# Antibody Fv variants against PTS sugar transporter subunit IIA

The target is PTS sugar transporter subunit IIA from Lactobacillales: MEILITSHGGLCTGILESYEMLAGQPVGITALPLNQTDTGEYQQRLSQIMETKHEDGLLILCDIVAGTPYNESFKGFLRYPDDIRVVSGLNLAMLLEAGLALNSVSNLEDLANLAQAAAIASVVQPDTNETEGEDTEIDF

The starting Fv, numbered sequentially along each chain: VH: EVQLVESGGGLIQPGGSLRLSCAASGLTSNWLYMSWVRQAPGKGLEWVSVLNFDGNTKYAGSVKGRFTISRDNSKNTLYLQMNSLRAEDTAVYYCARNTVLGAFAVWGQGTTVTVSS VL: DIQMTQSPSSLSASVGDRVTITCRASQSVRVGLNWYQQKPGKAPKLLIYAANILLSGVPSRFSGSGSGTDFTLTISSLQPEDFATYYCQQGNYLSGYTFGPGTKVDIK

Computed backbone of the complex, before any changes:
């Protein structure tokens, strides 16, 4: 299985850099940014990635629902529904969890569900009651 | 394949100190979180402490102020410094690698700490 | 702290039986609940990740379900090698991790 991360502009490239900082070499992870001047080239490159990598399982993580990266990736899922999964809402936690689990999870659907779960779990606000204890220390 | 091996357990009197080590091997990437989890004889699992990717720490209330988790990246080793030991600290101590979702995916075999007079 | 309970605390069942173990959190953990199997004298083994994701090499007779506060581990057809203690565990870093008290499964 492999992971493709794709986004409007350099979001996916920046997330991959942060992944490398925390987790090391991004084995099995490729980034494909959509730039304003290369939509046709983007579509060709994405299609080539899906054609060459889908057979072993391809997880595609996109920035936002219904954008070009998501819509073009969804077309790949429709063509190869057993081989491609698409998850939106790309963030660093999503990539960390899925990337480090590439060899631990037995199938693509479970890897996609894991990525989604990690992304959702990472989005929190501080508990406003955190300081209502006795003397409190903030543990980060 | 990542492997974790704990050491440093033994018999200690109440009020004593002991340092546990967890040597990691097969690490080809950075770990994100490492934890200590303990199990008293005949009892359930209890999380003790976690160290995150930036060196921040959290502790269970039962050990806070007495135990200190740390690491030496040059040796790929996690430590647990245990001070002011009590009889209730008697347990098998496991180190474990945990994920972003907080699952303990890799465990060592454990080291036994016995606190008695 | 997020408190975890499990039910039952122990059970005995025959080979081939369907076994159900429940876990309840004192507050929502969304899908951040994991299940472990532990055999006597051994370290725990992660079975189920994020409520319902089965780890590679775990038999398909194991399954997990639930979200929020109520979770279930099911063994669809109990086998002799499934005698063990099963723990649920919530994985919220900010609150600190918490295990359930365990459910001992004995095979008749």
């Amino acid at each position: 299985m492999e992971i493709l991360i794709t986004s409007h502009g350099g979001l996916c490239t920046g997330i991959l850099e942060s992944y490398e900082m925390l987790a090391g070499q991004p084995v099995g992870i490729t980034a494909l940014p959509l730039n304003q001047t290369d939509t046709g080239e983007y579509q060709q490159r994405l299609s080539q990635i899906m054609e060459t990598k889908h057979e072993d399982g391809l997880l595609i993580l996109c920035d936002i629902v219904a954008g070009t990266p998501y819509n073009e990736s969804f077309k790949g899922f429709l063509r190869y529904p057993d081989d491609i999964r698409v998850v939106s809402g790309l963030n660093l936690a999503m990539l960390l969890e899925a990337g480090l689990a590439l060899n631990s999870v037995s199938n693509l659907e479970d890897l996609a569900n894991l990525a989604q779960a990690a992304a959702i779990a990472s989005v929190v606000q501080p508990d406003t009651n955190e300081t209502e204890g006795e003397d409190t220390e903030i543990d980060f | 394949e990542v492997q974790l091996v704990e050491s440093g357990g033994g018999l200690i009197q109440p009020g004593g100190s002991l340092r546990l080590s967890c040597a990691a091997s097969g690490l080809t990437s950075n770990w994100l979180y490492m934890s200590w989890v303990r199990q008293a004889p005949g009892k359930g699992l209890e999380w003790v402490s976690v160290l995150n990717f930036d060196g921040n720490t959290k502790y269970a209330g039962s050990v806070k102020g007495r135990f200190t988790i740390s690491r030496d990246n040059s040796k790929n080793t996690l430590y647990l410094q245990m001070n002011s030991l009590r009889a209730e600290d008697t347990a098998v101590y496991y180190c474990a690698r945990n994920t972003v979702l907080g699952a303990f995916a890799v465990w060592g075999q454990g080291t036994t700490v016995t606190v008695s007079s | 702290d997020i408190q975890m309970t499990q039910s039952p605390s122990s059970l005995s069942a025959s080979v081939g039986d369907r076994v159900t173990i429940t876990c309840r959190a004192s507050q929502s953990v969304r899908v951040g609940l994991n299940w472990y199997q532990q055999k006597p004298g051994k370290a725990p083994k992660l079975l189920i990740y994020a409520a319902n994701i089965l780890l590679s090499g775990v038999p398909s007779r194991f399954s997990g379900s639930g979200s929020g506060t109520d979770f279930t581990l099911t063994i669809s057809s109990l086998q002799p090698e499934d005698f063990a203690t099963y723990y649920c565990q919530q994985g919220n870093y900010l609150s600190g991790y918490t295990f359930g008290p365990g459910t001992k499964v004995d095979i008749k």

All structures here are computed, and the effect of each swap is inferred from those models rather than measured.

## Heavy N56P

Our model suggests that heavy N56P does not affect recognition of the target. Asn56 in CDR-H2 only grazes target Phe140, and proline makes no lasting contact. The pose shifts, and heavy Lys58 and Lys64 both let go of target Asp139, so those links may be dispensable. The starting design stays the running best.

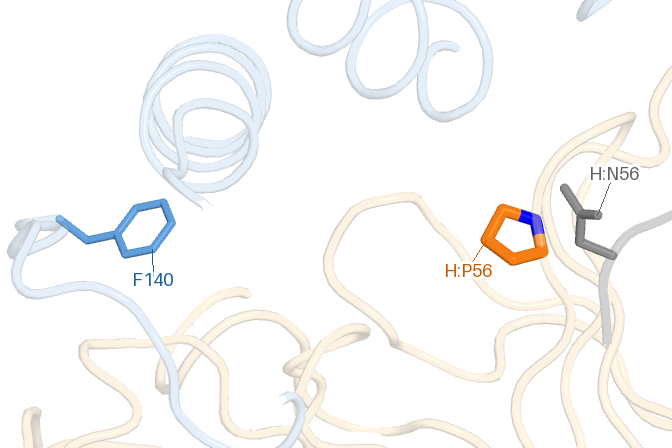
Heavy N56P near target Phe140, with the old side chain in gray, the new one in orange and target residues in blue. Each close-up shows one of several predicted models, with close polar atoms joined by dashes; the description keeps to bonds found in a majority of the models.

## Heavy K58D, heavy T99G and light L54H

Against the running best, this variant is predicted to do worse. Beforehand, heavy Lys58 hydrogen-bonds to the backbone of target Asp139, heavy Thr99 hydrogen-bonds to target Glu97, and light Leu54 brushes target Ser106 and Asp110. Afterward, the model cannot place the antibody reliably. Putting an acid beside Asp139 or removing the threonine hydroxyl could hurt, but neither is tested alone. All three swaps are dropped.

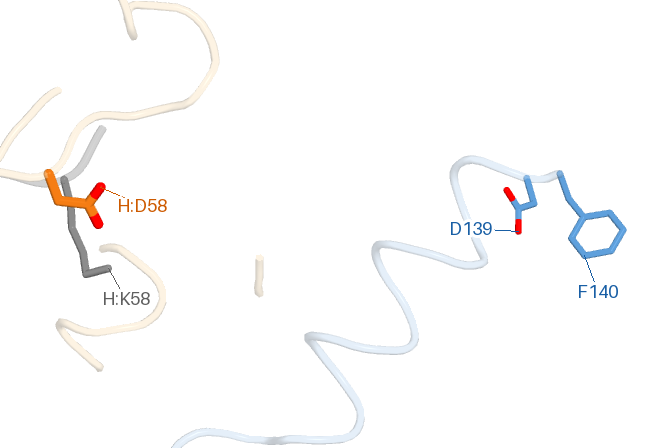
Heavy K58D with target Asp139 and Phe140.

## Heavy S29D, F53L and K58R

Versus the running best, this trio is expected to bind worse. Heavy Ser29 starts at the edge of target Ala23 and Leu100, heavy Phe53 rests on target Leu22, and heavy Lys58 holds target Asp139. Again no trustworthy pose emerges. Arginine keeps the positive charge, while the other swaps add an acid near hydrophobic residues and remove a ring, but the blame cannot be divided. None is kept.

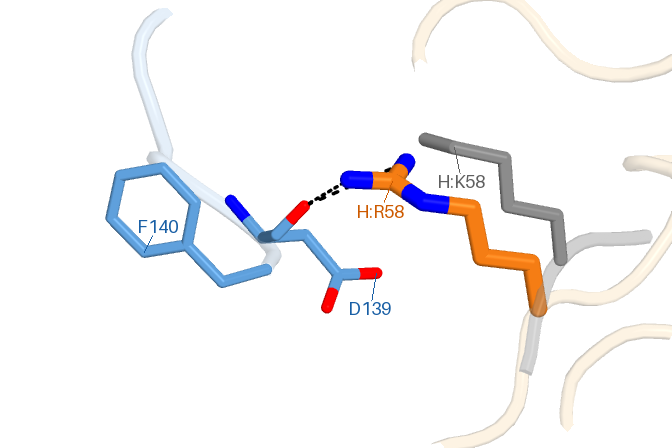
Heavy K58R with target Asp139 and Phe140.

## Light Y49W

The model suggests that light Y49W enhances recognition. This framework tyrosine hydrogen-bonds to target Glu97 and lies against target Leu114. Tryptophan keeps both contacts and spreads across target Glu97, Ala101 and Val105. Its indole seems well suited here, offering a hydrogen-bond donor on a broader nonpolar face. Elsewhere, heavy Asn30 moves its hydrogen bond from the backbone of target Leu22 to that of Glu20. This variant becomes the running best.

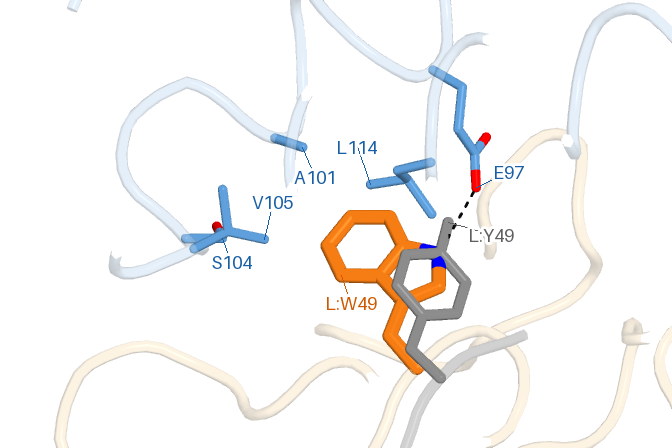
Light Y49W with target Glu97, Ala101, Ser104, Val105 and Leu114.

## Heavy N30L, light R30Y and light S56N

With these three swaps, the prediction comes out better than for the running best. In CDR-H1, Leu30 gives up asparagine's hydrogen bonds to the backbone of target Glu20 and Met21, retaining only contact with Ala23. In CDR-L1, Arg30 was scarcely reaching target Ile120 and Ala121, whereas tyrosine settles onto Ala117 and Ile120.

In CDR-L2, Asn56 keeps serine's backbone-to-backbone bond with target Ser104 and its contact with Val105, then adds hydrogen bonds to the Ser104 and Ser106 backbones and the Ser106 side chain. Heavy Asn56 also comes to rest on target Phe140. A ring on a nonpolar helix face and an amide beside a polar loop both make sense, though no single swap can be credited. All three carry forward.

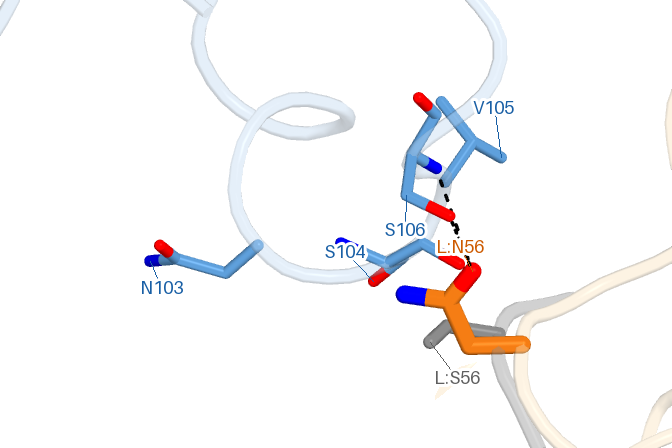
Light S56N with target Asn103, Ser104, Val105 and Ser106.

## Light S95K

Versus the running best, light S95K is predicted to bind equally well. Ser95 in CDR-L3 has no stable partner, while lysine forms salt bridges with target Asp127 and Glu130. Light Ile53 meanwhile loses contact with target Asn113. Exposed charge pairs often gain little over contact with water, which may apply here. Serine stays.

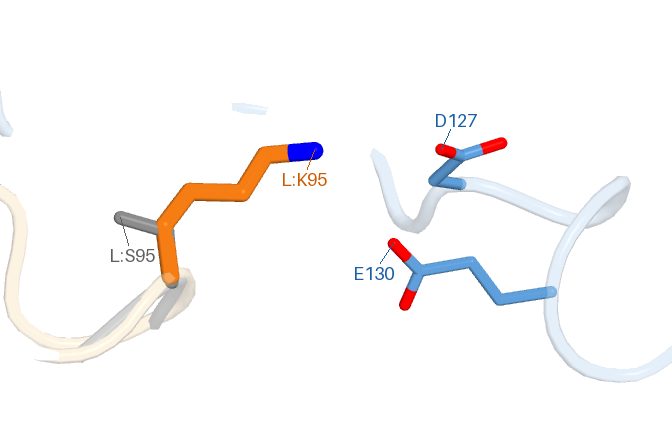
Light S95K with target Asp127 and Glu130.

## Heavy A105L

Our model suggests that heavy A105L improves recognition. Ala105 in CDR-H3 makes no consistent contact, and leucine only just reaches target Leu100 and Ser104. However, heavy Thr99 now leans on target Leu100, so the larger side chain may help indirectly by supporting the loop. The swap joins the running best.

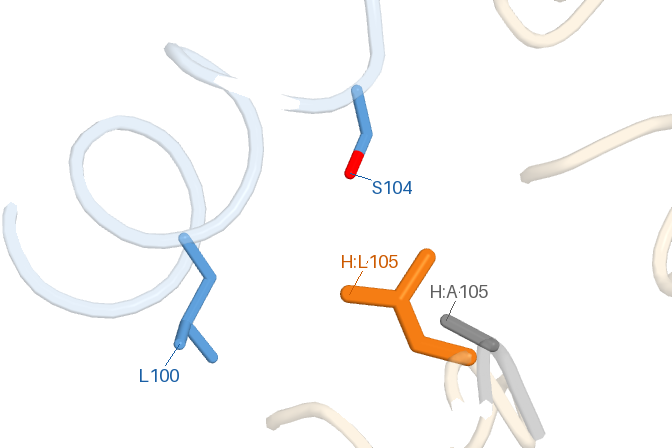
Heavy A105L with target Leu100 and Ser104.

## Heavy V100K

Heavy V100K comes out far worse than the running best in the prediction. Val100 in CDR-H3 sits against target Leu96 and hydrogen-bonds through its backbone to target Glu97. Lysine loses both and merely skims Glu97. Heavy Leu101 also loses its backbone bond to Glu97, and heavy Lys58 its bond to target Asp139. New contacts from heavy Thr99 and light Ile53 do not compensate. Despite the nearby acid, this spot apparently needs a compact hydrophobic residue, and valine stays.

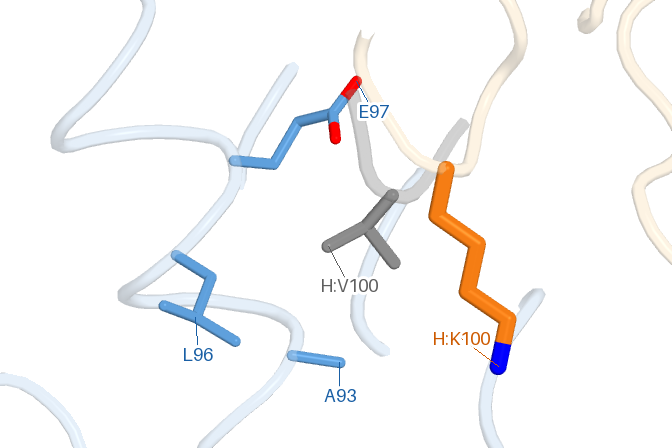
Heavy V100K with target Ala93, Leu96 and Glu97.

## Light L54M

Compared with the running best, light L54M is expected to bind about the same. Leucine and methionine at this CDR-L2 position both sit at the fringe of target Val105 and Asp110. Trading one peripheral hydrophobic residue for another changes little, and leucine is retained.

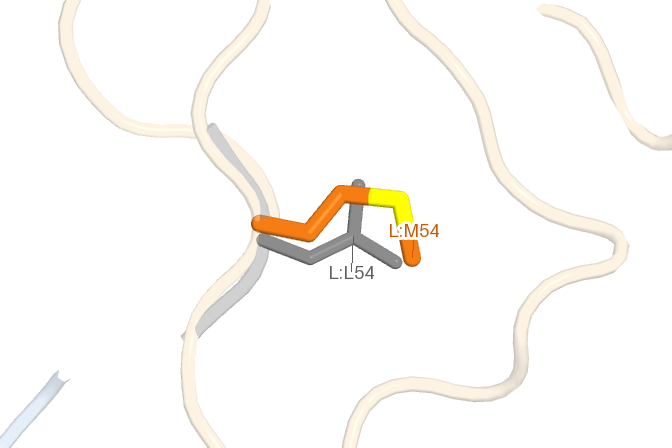
Light L54M, with no target residue close enough to be drawn.

## Heavy W31R

The model suggests that heavy W31R leaves recognition essentially unchanged. Trp31 in CDR-H1 has no persistent target contact, while arginine lies against target Leu22. That leucine offers nothing to pair with the charge, which may be why the extra contact brings no benefit. The swap is not kept.

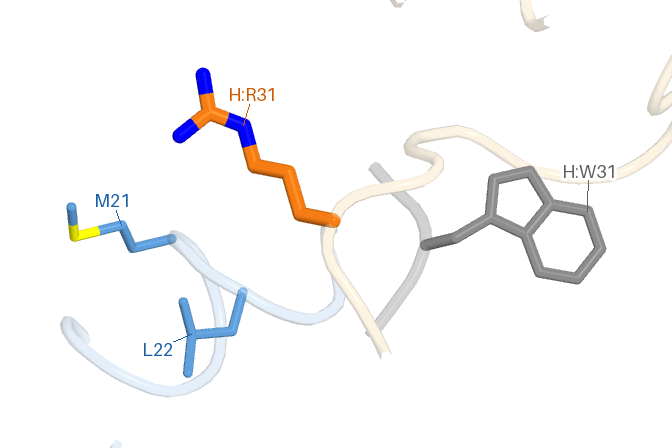
Heavy W31R with target Met21 and Leu22.

## Heavy N98G

Set against the running best, heavy N98G gives a better prediction. Asn98 in CDR-H3 has no steady partner on the target, and glycine only approaches target Leu100. The gains appear nearby, where heavy Val100 now presses on target Glu97 and light Trp49 on target Leu100. Removing the side chain plausibly gives the loop room or flexibility to seat more closely. Gly98 carries forward.

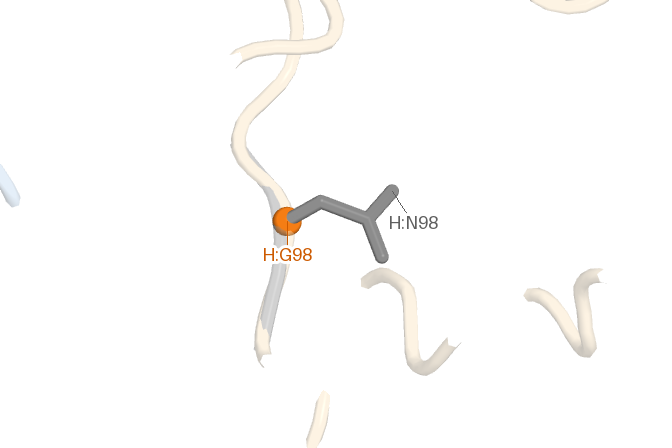
Heavy N98G, with no target residue close enough to be drawn.

## Heavy L30F and light G32M

Versus the running best, this pair is predicted to bind better. Heavy Leu30 at this point touches only target Leu22, whereas phenylalanine covers Met21, Leu22, Ala23 and Gly24, and heavy Leu32 loses its own contact with Leu22. In CDR-L1, methionine reaches target Ala121, where glycine had no regular contact. Both swaps add nonpolar surface against nonpolar patches, so either or both could be responsible. Both are kept.

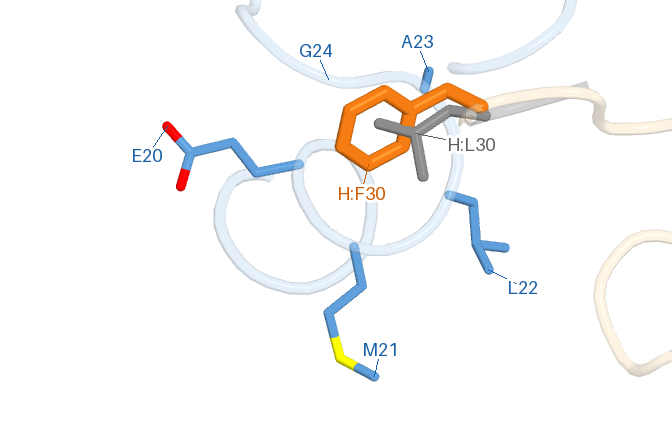
Heavy L30F with target Glu20, Met21, Leu22, Ala23 and Gly24.

## Light L94G

Our model suggests that light L94G makes no real difference to recognition. Leu94 in CDR-L3 rests on target Val124, and glycine gives that up, so this contact probably contributes little. The running best keeps leucine.

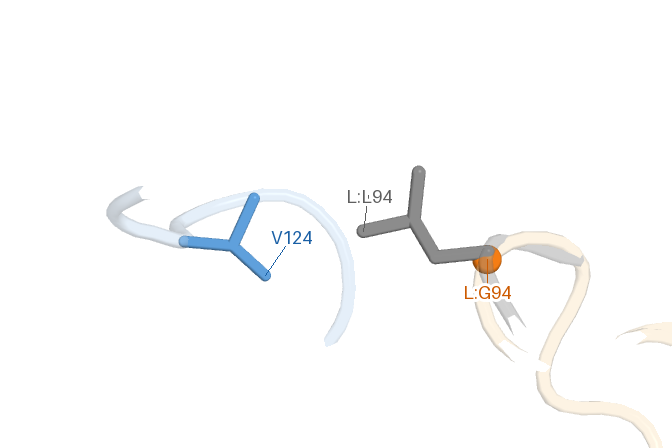
Light L94G with target Val124.

## Heavy L101F

For heavy L101F, the predicted result is far worse than the running best. Leu101 in CDR-H3 fits against target Glu97, Ala117 and Ala118, with a backbone hydrogen bond to Glu97. Phenylalanine keeps all of this and adds target Leu114 and Ala121. But heavy Leu32 trades target Leu96 for Leu22, and heavy Val100 no longer presses on Glu97. The ring may be too bulky, pushing its neighbors out of place even as it touches more itself. Leucine stays.

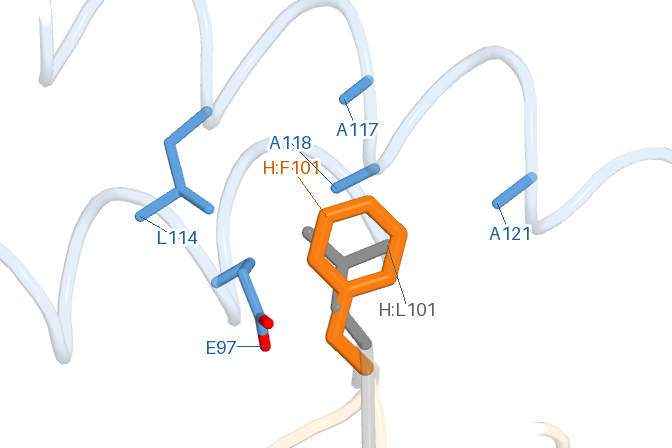
Heavy L101F with target Glu97, Leu114, Ala117, Ala118 and Ala121.

## Heavy R97F

Relative to the running best, heavy R97F is expected to bind equally well. Arg97 at the base of CDR-H3 grazes target Leu100, and phenylalanine makes fuller contact. Heavy Leu32 gains target Leu22, but heavy Val100 loses its packing against target Glu97. These changes may cancel out, and arginine is retained.

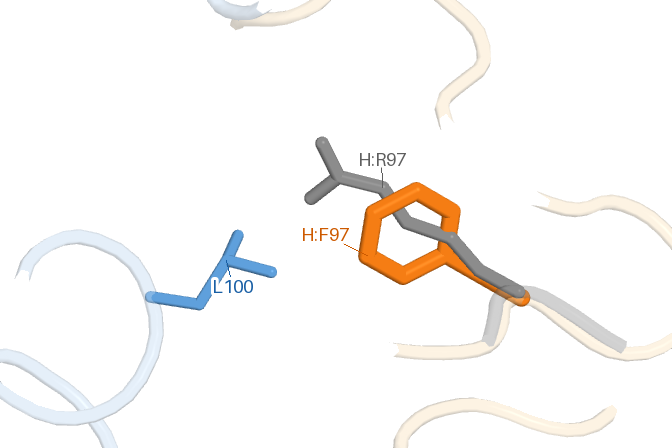
Heavy R97F with target Leu100.

## Light W49Y

The model suggests that light W49Y, which restores the starting residue, hinders recognition. Tyrosine still hydrogen-bonds to target Glu97 and contacts Glu97 and Leu114, but it misses Leu100 and Ala101, both covered by tryptophan. Heavy Val100 also eases off Glu97. This agrees with the forward swap and points to the larger ring's coverage as its advantage. Trp49 stays.

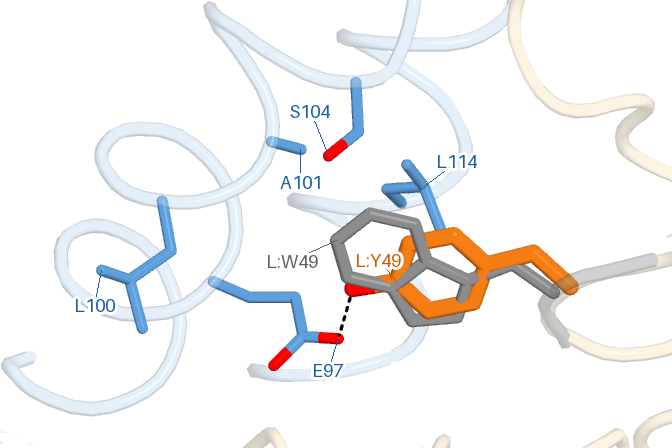
Light W49Y with target Glu97, Leu100, Ala101, Ser104 and Leu114.

## The overall best design

The overall best carries heavy N30F, N98G and A105L, plus light R30Y, G32M, Y49W and S56N. It is predicted to bind far better than the start, with a confidently modelled interface.

Its sequence: VH: EVQLVESGGGLIQPGGSLRLSCAASGLTSFWLYMSWVRQAPGKGLEWVSVLNFDGNTKYAGSVKGRFTISRDNSKNTLYLQMNSLRAEDTAVYYCARGTVLGAFLVWGQGTTVTVSS VL: DIQMTQSPSSLSASVGDRVTITCRASQSVYVMLNWYQQKPGKAPKLLIWAANILLNGVPSRFSGSGSGTDFTLTISSLQPEDFATYYCQQGNYLSGYTFGPGTKVDIK

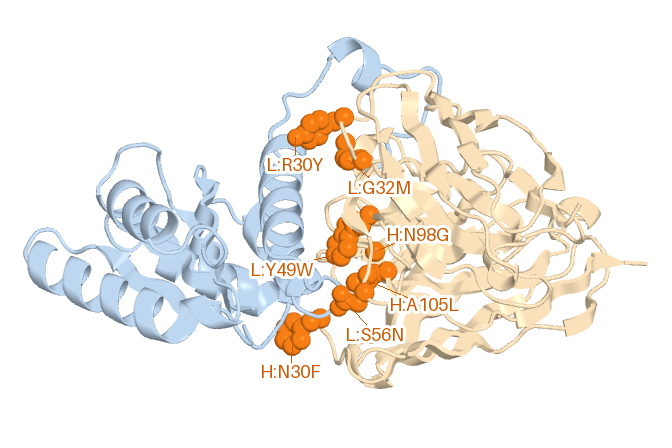
The whole final complex, with the target in pale blue, the binder in pale orange and side chains that differ from the start as orange spheres.

## What this target wants

The predictions favor a binder centered on target Glu97 and the hydrophobic helix surface around it. Glu97 takes hydrogen bonds from heavy Thr99, the backbones of heavy Val100 and Leu101, and light Trp49. Aliphatic side chains suit this core, with heavy Leu32 and Val100 on target Leu96, and heavy Leu101 on target Ala117 and Ala118. Light 49 does better with the broad indole, while glycine at heavy 98 and leucine at heavy 105 seem to help seat CDR-H3.

Around that core, the models favor aromatic or hydrophobic residues at heavy 30, over target Met21 to Gly24, and at light 30 and 32, over target Ala117, Ile120 and Ala121. An amide at light 56 matches the target's Ser104 to Ser106 loop. These preferences are less certain because the swaps arrived in groups.

The predictions argue most strongly against lysine at heavy 100 and phenylalanine at heavy 101. Extra salt bridges from light 95 and extra contacts from heavy 31 or 97 bring no predicted gain, so favor changes that preserve the fit of CDR-H3 around target Leu96 and Glu97.